# Tuning a nanobody against an Aha1-like domain

The target is an Activator of Hsp90 ATPase homologue 1/2-like C-terminal domain-containing protein from Actinomycetota, possibly just one domain of it. The site combines nonpolar helix and strand residues with loops bearing aromatic and charged side chains.

Target sequence: MTTSTLPTLRGTATVALPLARAFAFFTDSFGSWWPAAYHIGSAEMADAVVEPRVGGRWYERGVDGSECDWGRVLAWEPPHRLLLTWQINGHWQFDPDPRRASEIEIRFTAYTPEQTTVTLEHRHLDRLVDGRAIHDTIAERGGGWSTLLELFRRTAESAS

Starting binder, a 119-residue nanobody (VHH): QVQLVESGGGLVQAGGSLRLSCAASGITISGSYMGWYRQAPGKERELVAGINLGSGSTYYADSVKGRFTISRDNAKNTVYLQMNSLKPEDTAVYYCAARGFGILGTKYWGQGTQVTVSS

Here is the predicted structure of the unmutated complex.
């Protein structure tokens, strides 16, 4: 069967926040909008963090103080662009090898002065060990990233 | 509601075998990722074997490769862990875990079953 590159997964939402505020809420308040049930570590998740710098960690912290990395920040370009690695493979394990990392690019574009379109592209899932399995899991039932961006939208708009 | 019920643990001599079962209810395992984790006293819980029930892809930790086999029976909504050539260092509580659909899916855990391997 095919051994070709897996397709890019995409998500989008338009949020009623100005551009800089949308970027800041997405990043500074990451743990406030990311679903607590959506985590990798064995302990219940207490927080999730995107460190605001190139080389920063993208990770969760459990209620027991344990941490589980999800990836790294490859580009930090407020208010327009965030590029992350996603290093959780198809067996739900963090793989520290950056050559096996997939990438998630999030772009923020002003739709109006008071509204921001957030677009997400998850690329290179074939680099992950068993990446087809994780790709198909995320893509199943119609674009899992768009559902998650809708939660971002609702949470961000409620907090304003 | 999702429930995962492990069985098959117990005391066994080194070199022996055990077969763990994880019966699931409230979730159809055929579309899930399921795994067996273990936790020894003072250690973090580690994934020892996993199976993607959509693709059939499996994972084994290096410490158990060639000795443990994960398998499934979709009709019984059950996943198994066959553990052969057991060693004292395999002593742990073994947990079944499942993930549903979606980006990361909700992770569900069983109650755990004790495996004790005597020397």
């Amino acid at each position: 069967m095919t051994t070709s590159t897996l397709p890019t997964l995409r998500g989008t939402a338009t949020v009623a926040l100005p551009l800089a505020r949308a970027f800041a809420f997405f990043t500074d308040s990451f743990g406030s909008w990311w679903p607590a049930a959506y985590h990798i570590g064995s302990a219940e998740m207490a927080d999730a963090v995107v460190e605001p710098r190139v080389g920063g960690r993208w990770y969760e912290r459990g209620v027991d103080g344990s941490e589980c990395d999800w990836g790294r920040v490859l580009a930090w370009e407020p208010p327009h662009r965030l590029l992350l690695t996603w290093q959780i493979n198809g067996h739900w394990q963090f793989d520290p090898d950056p050559r096996r990392a997939s990438e998630i690019e999030i772009r923020f574009t002003a739709y109006t002065p008071e509204q921001t379109t957030v677009t997400l592209e998850h690329r290179h899932l074939d680099r992950l060990v068993d990446g087809r399995a994780i790709h198909d899991t995320i893509a199943e039932r119609g674009g899992g990233w768009s559902t998650l961006l809708e939660l971002f939208r609702r949470t961000a708009e409620s907090a304003s | 509601q999702v429930q995962l019920v492990e069985s098959g643990g117990g005391l066994v001599q080194a070199g022996g075998s055990l077969r763990l079962s994880c019966a699931a209810s409230g979730i159809t395992i055929s579309g899930s990722y399921m795994g067996w984790y273990r936790q020894a006293p003072g250690k973090e819980r580690e994934l020892v074997a996993g199976i993607n029930l959509g693709s059939g892809s499996t994972y084994y930790a290096d410490s158990v490769k060639g000795r443990f086999t994960i398998s499934r029976d979709n009709a019984k909504n059950t996943v198994y862990l066959q553990m052969n050539s057991l060693k004292p260092e395999d002593t742990a509580v073994y947990y079944c875990a499942a993930r549903g659909f979606g980006i990361l899916g909700t992770k569900y855990w069983g109650q755990g079953t004790q495996v004790t391997v005597s020397s």

Each chain is numbered sequentially, without an antibody numbering scheme. All structures and binding effects here are computed predictions, not measurements. Substitutions are always in the binder, and each mutant is built on and compared with the baseline, the best design so far.

## N52T and I103F

In CDR2, N52 grazes target A133; in CDR3, I103 rests against target I138, G144, W145 and L148. Can this mutant out-bind the starting design?

Yes, it is predicted to, and it becomes the baseline. F103 keeps those partners and adds target W34 and Y38, while T52 meets target H91 and D130. The ring plausibly fills a hydrophobic pocket more completely, though either substitution could supply the gain.

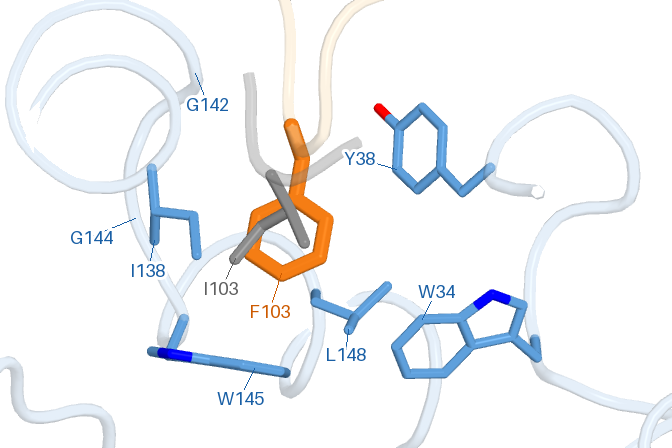
I103F, with the old side chain gray, the new one orange and target residues blue, including W34, Y38, I138 and W145. The close-ups each come from a single predicted structure, whose polar contacts are dashed; the text follows the consensus of the predictions, so the two can differ.

## L53A, S57N, F101P and T106A

In CDR2, L53 contacts target A133 and S57 hydrogen-bonds to target D130. In CDR3, F101 brushes target R141 and T106 has no lasting partner. What happens to affinity with these substitutions?

Predicted affinity rises, and all four join the baseline. N57 keeps the hydrogen bond and also nestles against D130, while A53, P101 and A106 make no stable contact. A closer fit at 57 or a loop stiffened by proline may help, but their effects cannot be separated.

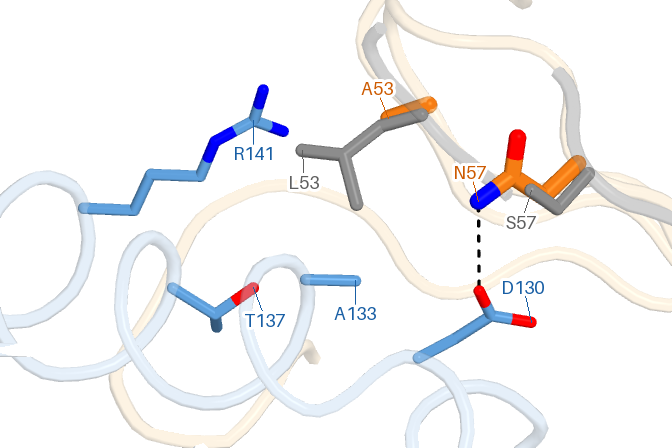
S57N and L53A with target D130, A133, T137 and R141.

## Y33F and N57D

Y33 in CDR1 lies against target H91 and W92 and hydrogen-bonds to H91; N57 bonds to target D130. Would this pair hurt the binder's grip?

Yes, modelled binding weakens greatly. F33 retains the ring contacts but lacks the bonding hydroxyl, and D57 puts a negative charge beside negative D130. Both probably contribute.

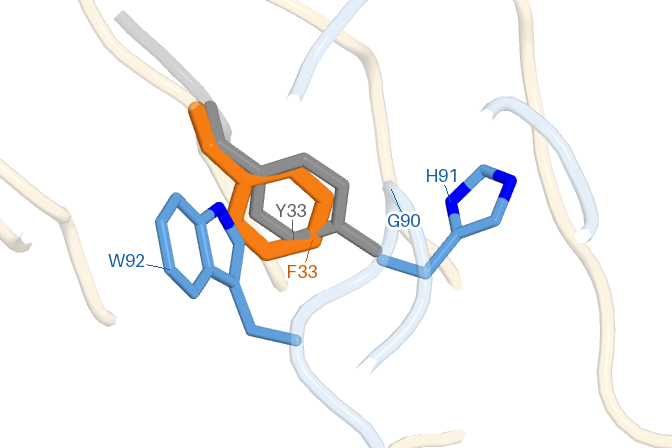
Y33F beside target G90, H91 and W92.

## Y33R

Arginine replaces the tyrosine that engages target H91 and W92. What is this likely to do to binding?

It is predicted to diminish it sharply. No reliable bound arrangement emerges, so the new contacts are unknown. A flexible, charged chain is presumably a poor substitute for a flat ring with a well-placed hydroxyl.

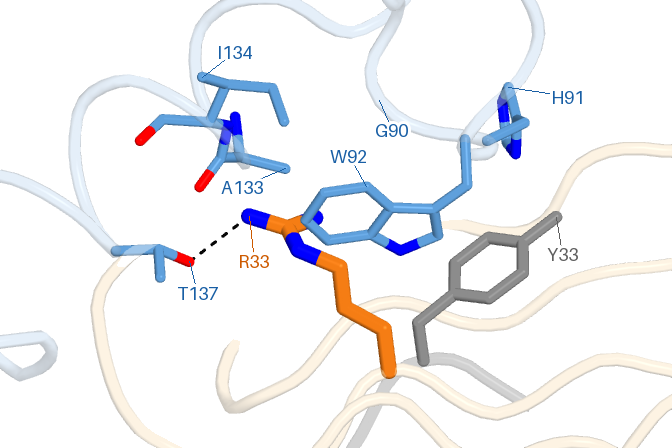
Y33R with target residues including H91, W92, A133 and T137.

## Y33H and T58S

Y33 bonds to target H91, which T58 in CDR2 only skims. Briefly: these substitutions and binding?

They impair it severely in the prediction. H33 bonds to target W92 instead, S58 has no steady partner, and the binder loses its hydrogen bonds to target D130 and Q93. The smaller ring may shift how this face sits, although T58S could share responsibility.

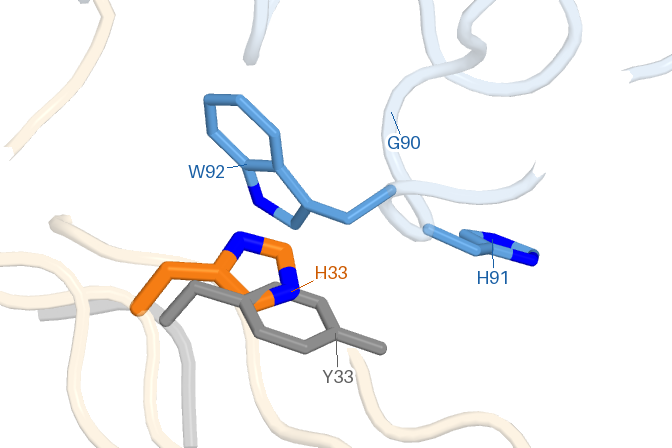
Y33H near target G90, H91 and W92.

## N57Y

The binder's N57 both touches and hydrogen-bonds to target D130. Can a tyrosine mutant out-bind the baseline?

No, it is predicted to fall short. Y57 still leans on D130, but the bond is gone. This acidic spot seems to prefer a compact hydrogen-bond donor to aromatic bulk.

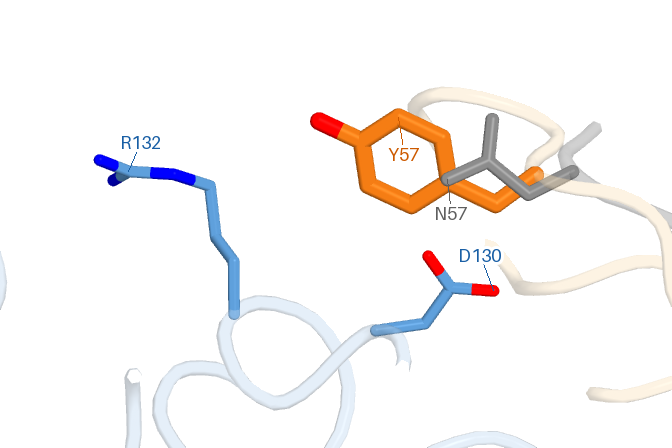
N57Y with target D130 and R132.

## T58R, Y59N, F103L and K107I

In CDR2, T58 skims target H91, while Y59 contacts H91 and bonds to target Q93. In CDR3, F103 fills the pocket and K107 bonds to the backbone of target I40 and G41. What happens to affinity when all four change?

Computed affinity falls. N59 loses Q93, L103 loses target W34 and Y38, I107 merely grazes target H39, and R58 remains peripheral. Losing two aromatic rings may explain the decline, but no substitution is isolated.

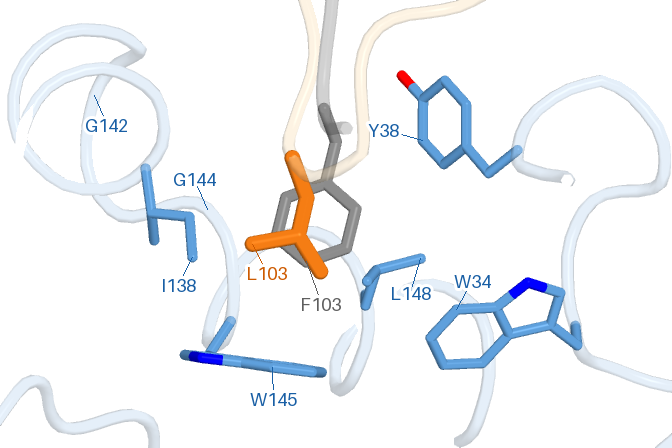
F103L among target W34, Y38, I138, W145 and L148.

## R99L

R99 in CDR3 lies against target W92 and hydrogen-bonds to the backbone of target H39 and I40. Would leucine hurt the grip?

Yes, it is expected to weaken binding greatly. L99 still touches W92, but its side chain cannot form hydrogen bonds, suggesting that much of arginine's value lies in its polar tip.

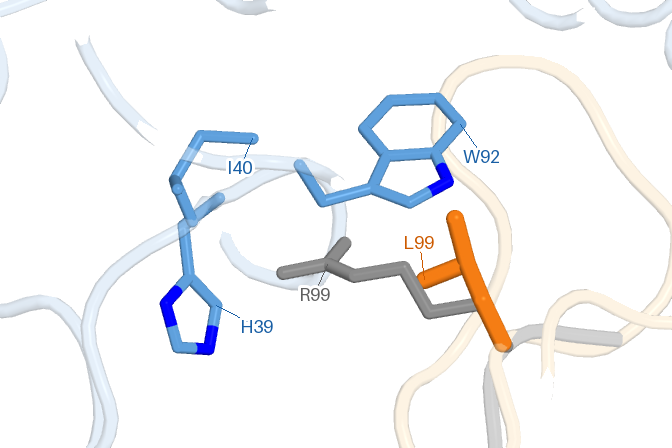
R99L with target H39, I40 and W92.

## G50F and Y59L

G50 in CDR2 lightly touches target H91, and Y59 engages target H91 and Q93. What is this pair likely to do to binding?

It is predicted to diminish it greatly, and the complex cannot be modelled with confidence. Phenylalanine might crowd the space glycine leaves, and leucine cannot supply tyrosine's hydrogen bond, but both explanations are tentative.

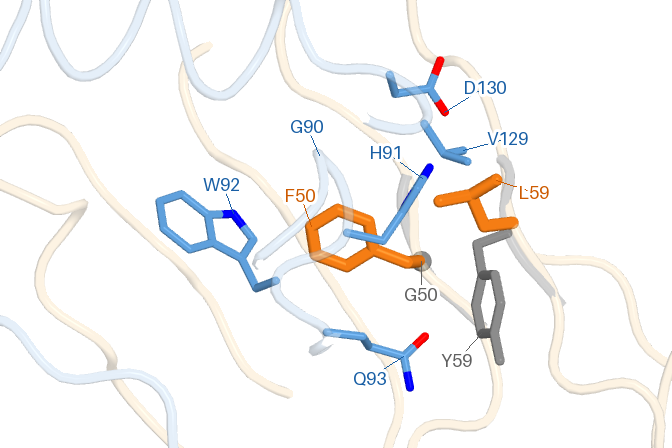
Y59L and G50F laid onto the earlier design's pose, near target H91, W92, Q93 and D130.

## Y33F, G102H, F103Y and G105S

Y33 bonds to target H91 and F103 occupies the pocket. Both CDR3 glycines brush target T137, and G102 also brushes target R141. In short, how does binding fare?

Predicted binding is badly impaired, with no trustworthy pose to explain why. Possible causes include removing a hydroxyl at 33, burying one at 103 and restricting a loop that relies on glycine's flexibility.

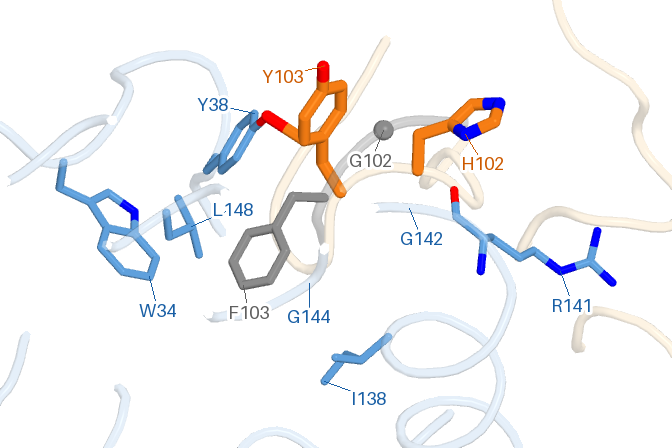
F103Y and G102H with target W34, Y38, I138 and R141.

## G31P, Y33D, G50H and F103W

G31 in CDR1 has no steady partner, Y33 bonds to target H91, G50 grazes it, and F103 sits in the pocket. Can this mutant out-bind the baseline?

No, it falls far short in the prediction. W103 reaches additional target residues, including W86, and H50 bonds to H91, while P31 stays unengaged. D33 bonds to target W92 but gives up tyrosine's ring contacts. That loss may outweigh the additions: new contacts alone do not ensure a better design.

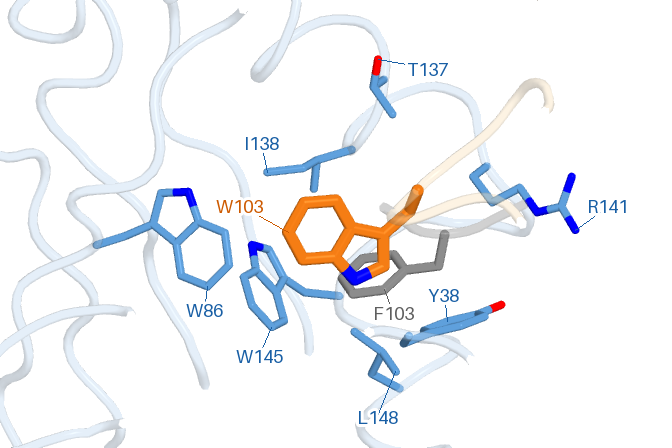
F103W among target Y38, W86, T137, I138, R141, W145 and L148.

## G31L, Y59K, R99K and L104T

G31 is unengaged, Y59 contacts target H91 and Q93, and R99 bonds to target H39 and I40. L104 in CDR3 nestles among target Y38, W86, W92 and I138. What happens to affinity here?

Predicted affinity drops steeply, and no dependable pose is found. Disturbing several interface residues at once, including putting polar threonine in a hydrophobic spot, is a plausible cause.

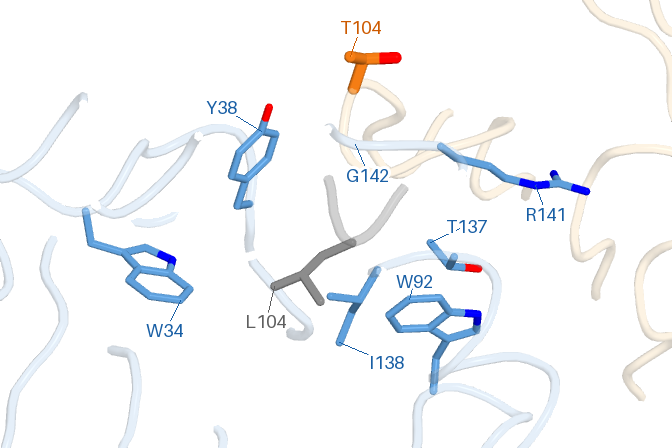
L104T laid onto the earlier design's pose, near target W34, Y38, W92 and I138.

## T52P and R99K

T52 now rests on target A133, while R99 holds the backbone of target H39 and I40. Would these substitutions loosen the grip?

Yes, modelled binding weakens. P52 disengages, and K99 touches target W92 without making the backbone bonds. Binder Y59 also loses target Q93. Positive charge alone seems unable to replace arginine's branched hydrogen-bonding group, though proline may contribute to the decline.

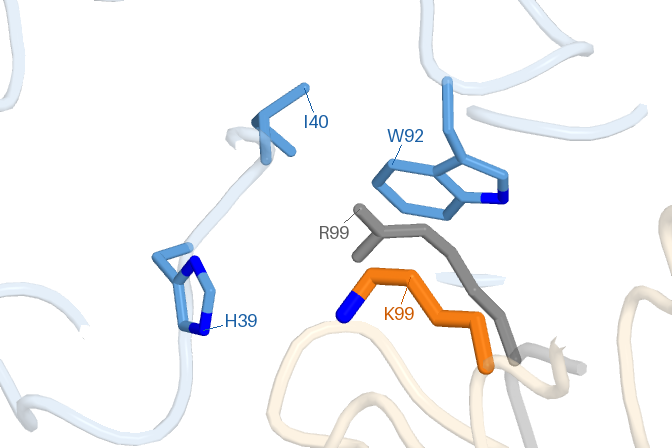
R99K beside target H39, I40 and W92.

## S32E

S32 in CDR1 has no lasting contact with the target. What is glutamate likely to do to binding?

Likely nothing: the prediction is about level, so the baseline keeps serine. E32 forms a salt bridge with target R141, which also bonds to the backbone of binder G100. The cost of pulling charged groups away from water may cancel the benefit.

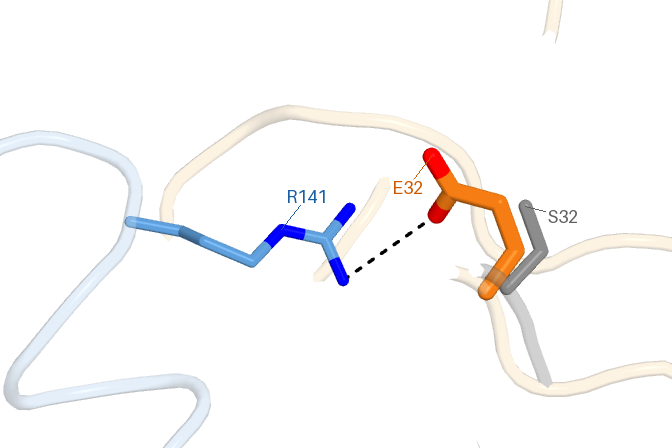
S32E with target R141.

## R99I and L104G

R99 bonds to target H39 and I40, and L104 fits among target Y38, W86, W92 and I138. Briefly: this pair and binding?

It impairs predicted binding. I99 keeps only the W92 contact, and G104 merely skims its surroundings, so lost hydrogen bonds and lost hydrophobic bulk probably both matter. The contacts do not explain why the decline is smaller than with R99L alone.

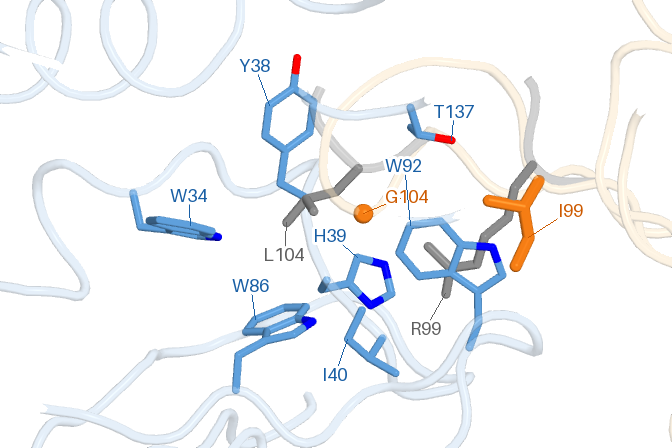
L104G and R99I with target Y38, H39, I40, W86 and W92.

## K107L

The binder's K107 donates hydrogen bonds to the backbone of target I40 and G41. Can a leucine mutant out-bind the baseline?

Yes, the prediction says it can, and it becomes the new baseline. L107 gives up those bonds and settles against target H39. This packing may be worth more than bonds from a flexible, well-hydrated lysine. Isoleucine, tried earlier alongside other substitutions, only grazes H39, so shape may matter too.

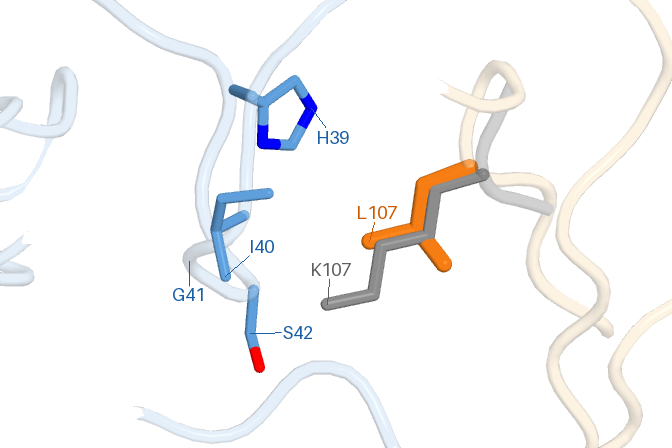
K107L beside target H39, I40, G41 and S42.

## R99Q

R99 still lies against target W92 and bonds to the backbone of target H39 and I40. What happens to affinity when glutamine replaces it?

Computed affinity falls sharply. Q99 keeps W92 but loses the backbone bonds, and binder Y33 loses its bond to target H91. New contacts from binder A106 to target A37 and H39 do not compensate. Glutamine probably lacks the reach and geometry that arginine offers.

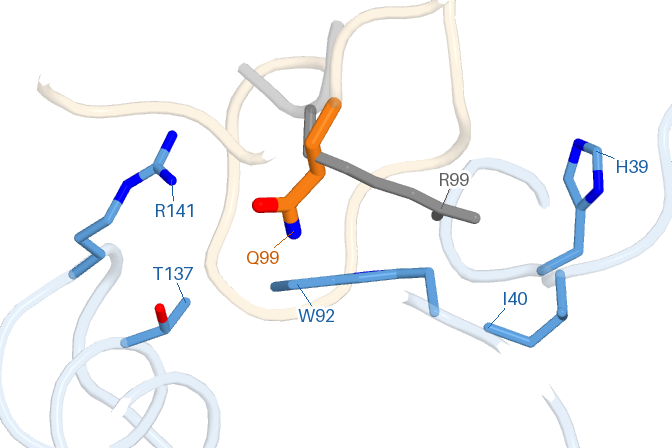
R99Q with target H39, I40, W92, T137 and R141.

## Y33V and L107N

Y33 engages target H91 and W92, and L107 rests against target H39. Would this mutant hurt the grip?

Yes, predicted binding is far weaker. V33 retains only W92, and N107 trades the H39 contact for a bond to the backbone of target G41. Despite new contacts elsewhere, including binder Y37 bonding to target Q93, losing the ring and the leucine packing appears too costly.

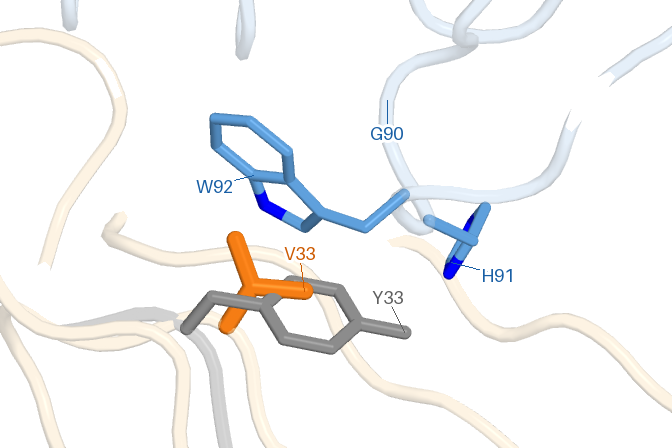
Y33V near target G90, H91 and W92.

## The resulting design

The best design is the K107L mutant, which carries N52T, L53A, S57N, F101P, I103F, T106A and K107L. Its interface is modelled with confidence, and it is predicted to bind far better than the starting nanobody.

Final sequence: QVQLVESGGGLVQAGGSLRLSCAASGITISGSYMGWYRQAPGKERELVAGITAGSGNTYYADSVKGRFTISRDNAKNTVYLQMNSLKPEDTAVYYCAARGPGFLGALYWGQGTQVTVSS

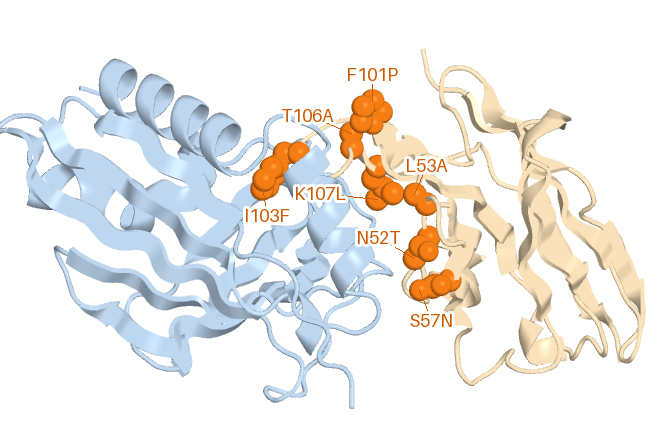
The whole final complex, with the target pale blue, the binder pale orange and side chains that differ from the start as orange spheres.

## What this target wants from a binder

The predictions favor a hydrophobic CDR3 tip: phenylalanine at 103 against target W34, Y38, I138, W145 and L148, and leucine at 104 reaching target W86 and W92. At 107, they prefer leucine against target H39 to a hydrogen-bonding lysine.

They also favor precisely placed polar groups. Arginine at 99 holds the backbone of target H39 and I40, tyrosine at 33 combines ring contacts with a bond to target H91, and a compact neutral donor such as asparagine at 57 suits target D130. Binder Y59 adds contact with H91, while framework R45 and W109 meet target S42 and framework L47 meets target Q93.

Above all, the predictions discourage replacing Y33 or R99, since every mutant that does so fares worse. Bulk at 57 is also disfavored. Negative charge at 57, large residues at 50 and small or polar ones at 104 look risky, though that evidence comes only from combined substitutions.